The target is the fructose-1-phosphate phosphatase YqaB from Planctomycetota.

Target sequence: MIALPPGTRGLVFDCDGTLIDSMPLHKRLWAECLARHGVILPEGFVDTHAGKPTRVIIDIINRDLVPLAAGAVAIESAAFQHEKESLYLERIAEALPIEPVVATAREQLGRLPMAVVSGGCRMSVGGSLRALGIESWFSVVLTSDDAIAPKPAPDLFLQAAEQLGIEPTACHAFEDADAGIAAALAAGMTVTDVRLLYE

Starting minibinder sequence: MKKLTLKITPTEKLKELLKKYAKAQGLNEEGIKKLLKRIFPDGDLELFSMKEGQSPELFKKTLESYKNNEFFKVEVIE

Backbone model:
């Protein structure tokens, strides 16, 4: 159970690595799907680019990795995203809830309004919340499809606060990535770094 | 059509906020430098680019969103 700062009136949760321990599955699927396209990821690549939209990551791969891979051709990002997200949904049972965070959300259900803010796509975020049975807990769910600017820009967090009807300074965020922590802080929120909960 | 890019740079206020956060988490000066480099690897962040006229409403809305932002500066680059 995670303590909230005094005066907190709204909660904003990242999804992957925050509510659901899905980052290992995402990393495997990135590697598996890219291997089908003839591309081998350098060690740490997914961590380096965590939180970026898929199209941005594919642009980097097409620029820096595809030219080095014999026989590989430029990857079309929308088709790749659909491929990877479909496999994610098929294997979503491999990912378990991050119980301290989910328990905190459950404890506040009916007491504080709650939102999800994710750099993931609508398909995978929705699938994750449904798999955990918690989709209905959140009156606001924002994904990469909802933002002008991705994390670490504060746009998703500011939009979440607005849709919750709560000033950002009265919101508390839960995040597991440096870019998301930066985005929440830049929006004026307090933040729990979820990575510290399961070390 | 010209290609227009929005580039976002962190203000000193954002950098100080992140340093304060990092110190509260127990990071030393080297850890703070690594955190800032992960978030802003070249000191900035390129958000997107578009051809002039491709989505004027989105472009305008984005500029308006950042125009008074105390944590980010926005720059239009041709």
């Amino acid at each position: 159970m995670i303590a909230l700062p005094p005066g907190t009136r709204g909660l904003v949760f990242d999804c992957d690595g925050t509510l659901i321990d899905s980052m290992p599955l995402h990393k495997r699927l990135w590697a598996e799907c890219l291997a089908r396209h003839g591309v081998i990821l350098p060690e740490g690549f997914v961590d380096t680019h965590a939180g970026k939209p898929t199209r941005v990551i594919i642009d980097i791969i097409n620029r820096d990795l595809v030219p080095l891979a014999a026989g590989a051709v430029a990857i079309e990002s929308a088709a790749f995203q659909h491929e990877k997200e479909s496999l994610y949904l098929e294997r979503i049972a491999e990912a378990l809830p991050i119980e301290p965070v989910v328990a905190t959300a459950r404890e506040q259900l009916g007491r504080l309004p709650m939102a999800v803010v994710s750099g993931g796509c609508r398909m995978s975020v929705g699938g994750s919340l449904r798999a955990l049975g918690i989709e209905s807990w959140f009156s606001v769910v924002l994904t990469s499809d909802d933002a002008i600017a991705p994390k670490p820009a504060p746009d998703l967090f500011l939009q979440a606060a607005e849709q919750l009807g709560i000033e950002p300074t009265a919101c508390h965020a839960f995040e597991d990535a440096d870019a998301g922590i930066a985005a929440a802080l830049a929006a004026g929120m307090t933040v729990t770094d979820v990575r510290l909960l399961y070390e | 059509m010209k290609k227009l890019t929005l580039k976002i740079t962190p203000t000193e206020k954002l950098k100080e906020l992140l340093k304060k956060y990092a110190k509260a988490q127990g990071l030393n000066e080297e850890g703070i430098k690594k955190l800032l480099k992960r978030i802003f690897p070249d000191g900035d962040l390129e958000l997107f680019s578009m051809k002039e006229g491709q989505s004027p409403e989105l472009f305008k809305k984005t500029l308006e969103s950042y125009k008074n932002n105390e944590f980010f500066k926005v720059e239009v680059i041709e």

All structures and binding outcomes described here come from computation rather than measurement.

The first mutant, carrying L17D and S65F, is predicted to diminish binding. In the starting binder, L17 rests against target L185, while S65 only grazes target I148. The mutant cannot be placed reliably on the target, so its contacts are unknown. A charged aspartate is probably a poor partner for L185, though the bulky phenylalanine may also contribute.

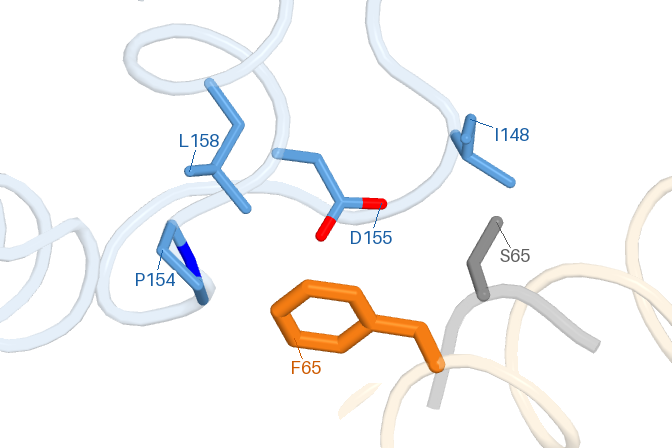
S65F is shown near target I148, P154, D155 and L158, with the old side chain in gray, the new one in orange and target residues in blue. Here and below, any dashes link polar atoms that lie close in one sampled model; only those that persist from model to model count as bonds in the text.

Combining I39D with F72W is expected to reduce affinity. Binder I39 lies against target P152, D178 and A182, and binder F72 covers target A153, P154 and A186. No dependable complex emerges. Aspartate could be repelled by D178, and tryptophan may be too large for its site.

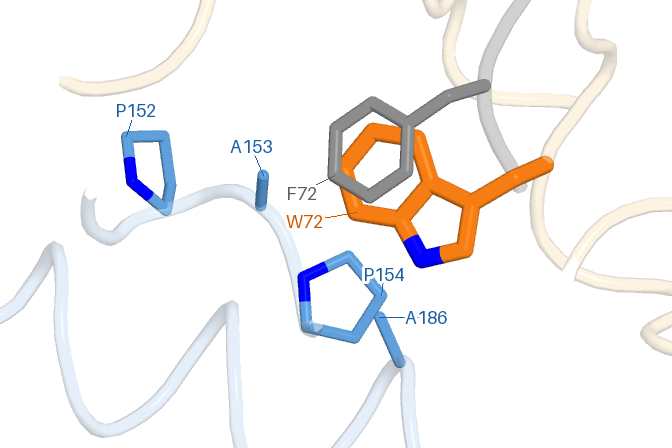
F72W is shown with target P152, A153, P154 and A186.

Together, L14M and S49F are predicted to boost binding. In the binder's first helix, L14 touches target A186, whereas the flexible M14 settles against A182. Neither serine nor phenylalanine at strand position 49 makes a lasting target contact. The methionine is the more visible explanation, but the two effects cannot be separated. This mutant becomes the parent sequence, on which the next mutations are made.

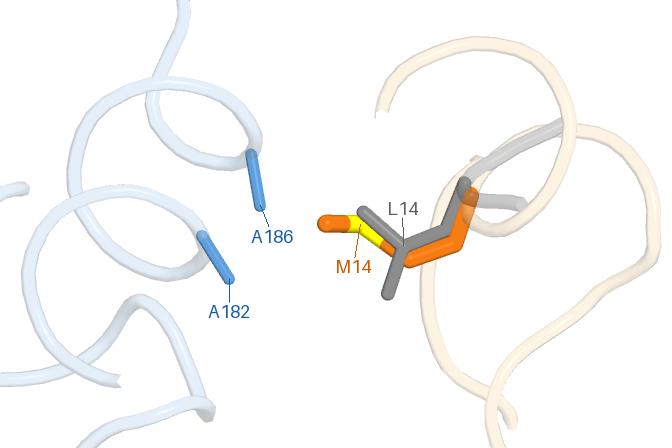
L14M is shown with target A182 and A186.

With Q25R and Y66N, affinity is expected to fall sharply. Binder Q25 only brushes target L196, while Y66, in the third helix, leans on target A153. The mutant has no reliable docked structure. Losing the aromatic ring is a plausible cause, although the arginine may share responsibility.

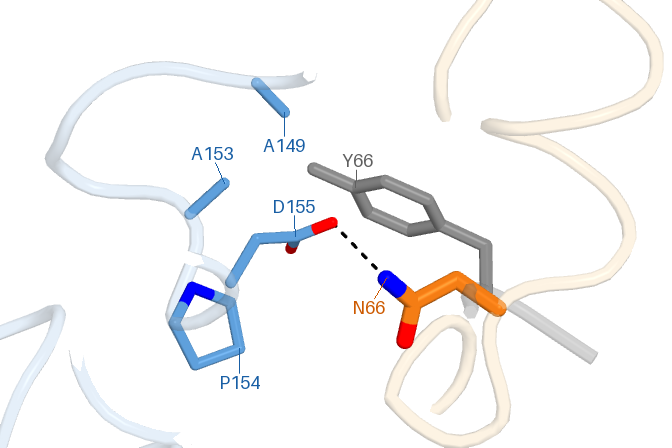
Y66N is shown with target A149, A153, P154 and D155.

The pair L35M and T62V is predicted to boost binding greatly. In the second helix, M35 meets target D178 as leucine did. In the third, T62 scarcely reaches target I148, but V62 sits against P150, and binder Y66 gains a hydrogen bond to the P150 backbone. Exchanging a hydroxyl for a methyl group plausibly suits the nonpolar proline ring. Both mutations enter the parent sequence.

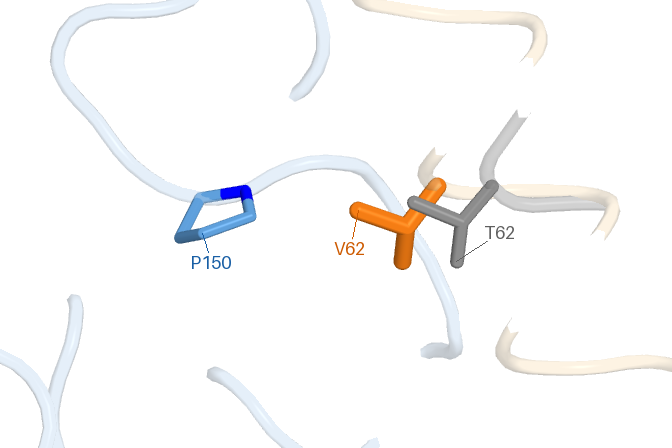
T62V is shown with target P150, with the old binder laid onto the new pose.

A large reduction in affinity is expected from S65K with F71V. In the parent sequence, S65 now hydrogen-bonds to target D155; lysine instead forms a salt bridge with target E162. The loop residue V71 keeps phenylalanine's contact with target A186. The binder shifts, and its Y66 leaves target P150 and A153 to bond with D155. The new contacts apparently do not make up for the old arrangement.

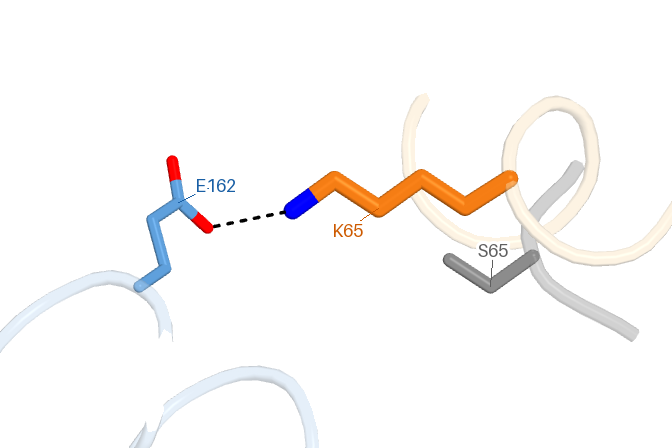
S65K is shown with target E162, with the old binder laid onto the new pose.

Introducing F48M and S65A is predicted to diminish binding markedly. The backbone of binder F48 hydrogen-bonds to target R55, whereas M48 merely skims target D59. Alanine has no hydroxyl to offer target D155. The binder again moves, and its Y66 loses the bond to target P150. Either mutation could be responsible, but the result fits a useful role for S65.

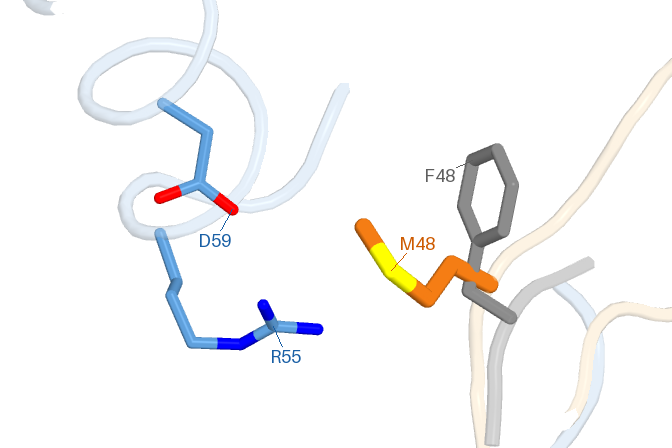
F48M is shown with target R55 and D59, with the old binder laid onto the new pose.

The mutant with F48E and Y66F is expected to enhance affinity. Binder E48 retains the backbone hydrogen bond to target R55, although its charge lies near the similarly negative target D59. F66 stays against target A153 but cannot bond to P150, suggesting that the ring matters more than the hydroxyl. These contacts do not readily explain the gain. The parent sequence takes on both mutations.

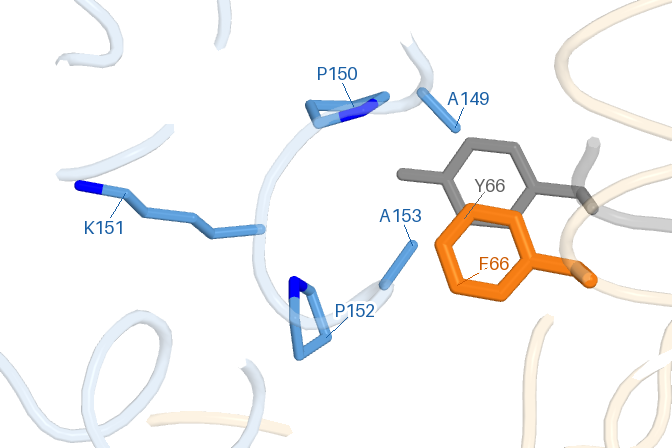
Y66F is shown with target A149, P150, K151, P152 and A153.

Binding is predicted to diminish greatly with L17F and F72L. Beforehand, binder L17 contacts target L185, and binder F72 lies over target P152 and A153. Afterward, no trustworthy placement is found. Both replacements are hydrophobic, so shape is the likely problem: a ring may crowd position 17, or leucine may underfill position 72.

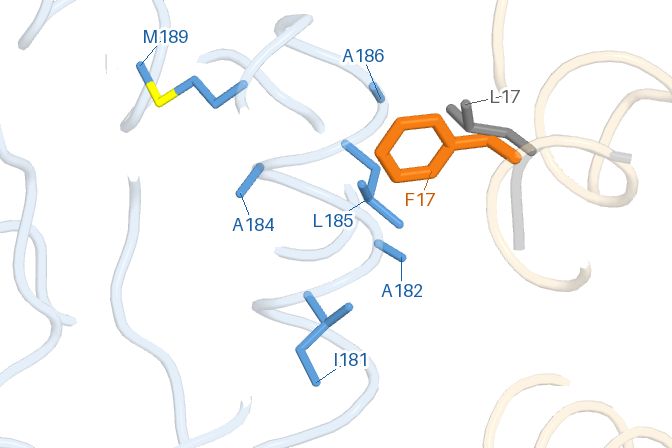
L17F is shown near target I181, A182, L185 and A186, with the mutant laid onto the earlier design's pose.

Pairing A24E with M35L is expected to reduce affinity. Binder position 24 makes no persistent target contact with either side chain. M35 now spans target D178 and I181, while the restored leucine reaches only D178. Binder Y21 also loses a hydrogen bond to the target V191 backbone, and binder F72 leaves target A153. Methionine's longer reach seems useful, though an indirect effect of E24 remains possible.

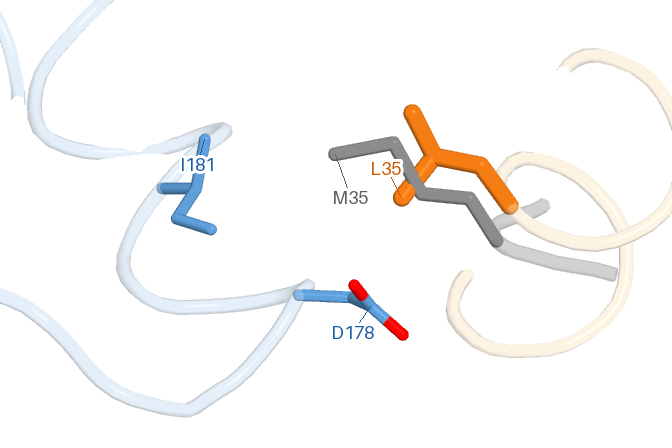
M35L is shown with target D178 and I181.

The loop mutations Q54V and F71N are predicted to diminish binding. Binder Q54 lightly touches target R55, and valine gives up that contact. N71 still meets target A186, but a polar amide probably complements alanine less well than a phenyl ring does. Binder E48 moves away from target D59, while binder K3 approaches target R63, trading one like-charge pairing for another.

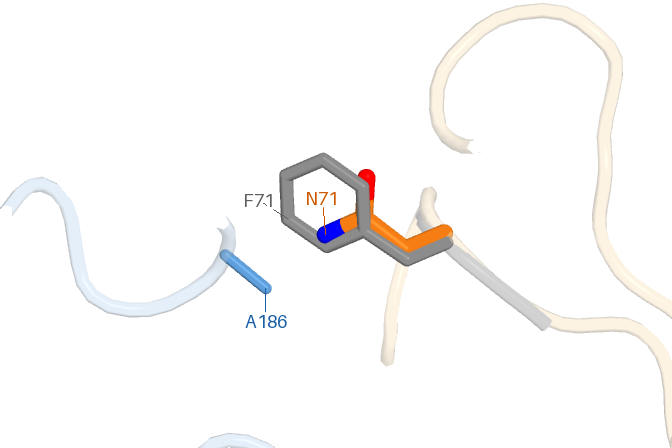
F71N is shown with target A186.

For I39L with F49M, the expected loss of affinity is large. Binder I39 fits against target P152, D178 and A179, but leucine misses P152. M49 engages target I148 and A149, whereas F49 only grazes R55. The binder slides, gaining contacts around target I148 and P150, while its M35 leaves D178 and I181 and its R38 nestles less closely against D178. The second helix's fit seems worth more than the added contacts.

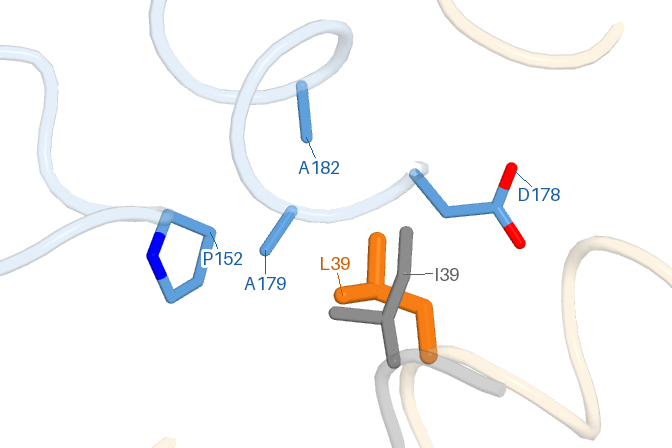
I39L is shown with target P152, D178, A179 and A182.

Y21V and E48L together are predicted to diminish binding severely. Binder Y21 covers target I181, L185 and V191 and hydrogen-bonds to the backbone of V191 and D193; the small valine retains only I181. L48 loses the backbone bond to target R55, and the binder shifts. A new hydrogen bond from binder Q25 to target D193 appears insufficient to replace these anchors.

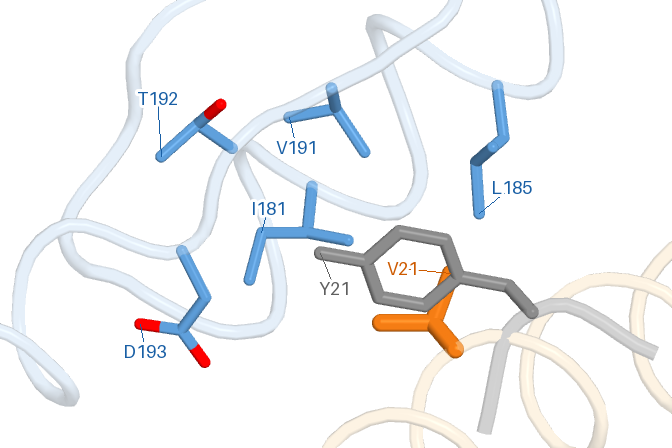
Y21V is shown with target I181, L185, V191, T192 and D193.

Affinity is expected to drop steeply with L18D and E48I. In the parent sequence, L18 rests on target A182 and E48 bonds through its backbone to target R55. The mutant yields no credible docking arrangement. Burying a carboxylate against alanine would be costly, though isoleucine may also disturb the strand's contact.

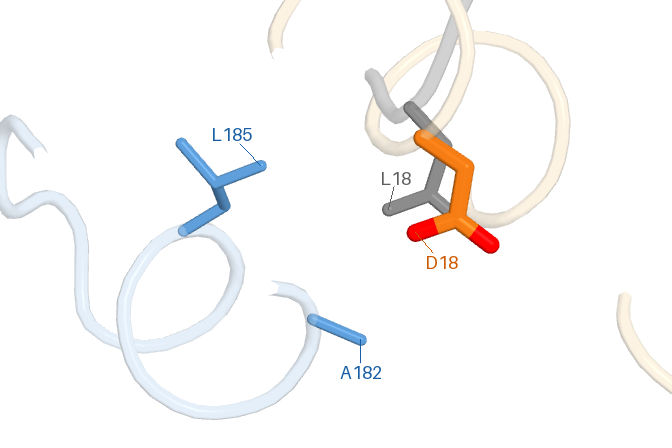
L18D is shown with target A182 and L185, with the mutant laid onto the earlier design's pose.

The combination of I39L and L58W is predicted to diminish binding substantially. W58 contacts target A147 just as leucine does. Binder L39 again misses target P152, and binder M35 and R38 lose the same contacts as in the earlier I39L mutant. The recurrence with a different accompanying mutation suggests that isoleucine's branching helps seat the second helix, although I39L is never tested alone.

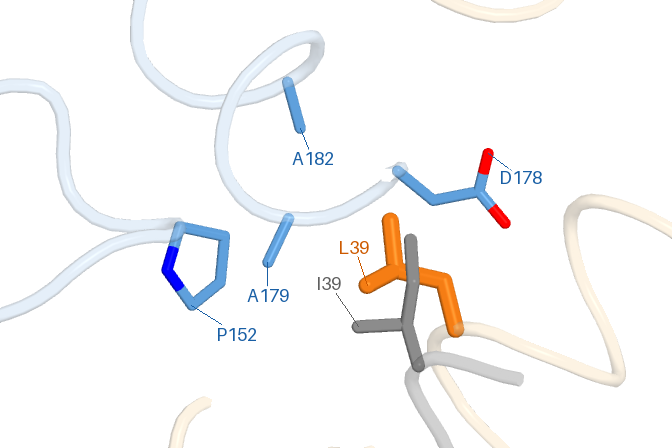
I39L is shown with target P152, D178, A179 and A182.

The best design overall carries L14M, L35M, F48E, S49F, T62V and Y66F. It has a confidently modelled interface and is expected to bind far more strongly than the starting binder.

Final sequence: MKKLTLKITPTEKMKELLKKYAKAQGLNEEGIKKMLKRIFPDGDLELEFMKEGQSPELFKKVLESFKNNEFFKVEVIE

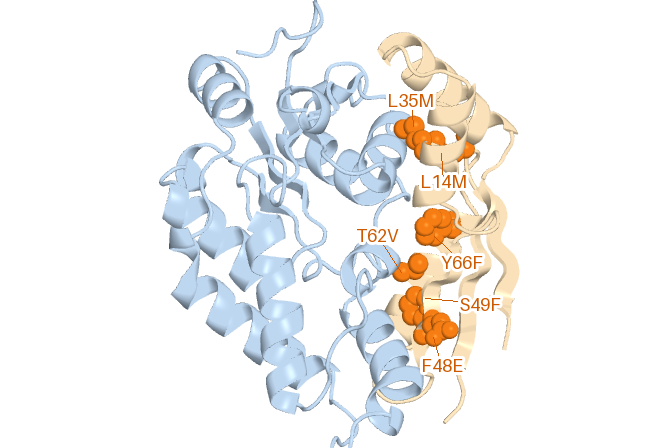
The final complex shows the target in pale blue and the binder in pale orange, with side chains that differ from the start as orange spheres.

The predictions favor closely fitted hydrophobic side chains along the target's D178–A186 helix and A147–A153 loop. On the helix, binder M14, L17, L18 and F71 cover A182, L185 and A186, while M35 reaches D178 and I181. Binder I39 links that helix to target P152. Along the loop, the binder supplies aliphatic L45, L58 and V62 and aromatic F66 and F72.

The favored polar contacts are binder Y21 to the target V191 and D193 backbone, binder R38 to target D178, binder S65 to target D155, and the binder E48 backbone to target R55. Because the mutations come in pairs, individual preferences remain inferences. With that caution, the predictions argue against aspartate at binder positions 17, 18 and 39, aliphatic replacements for E48, loss of the S65 hydroxyl, and removal of the rings at 21, 66, 71 and 72. They also disfavor seemingly conservative swaps such as I39L, suggesting that this surface demands the right shape as well as hydrophobicity.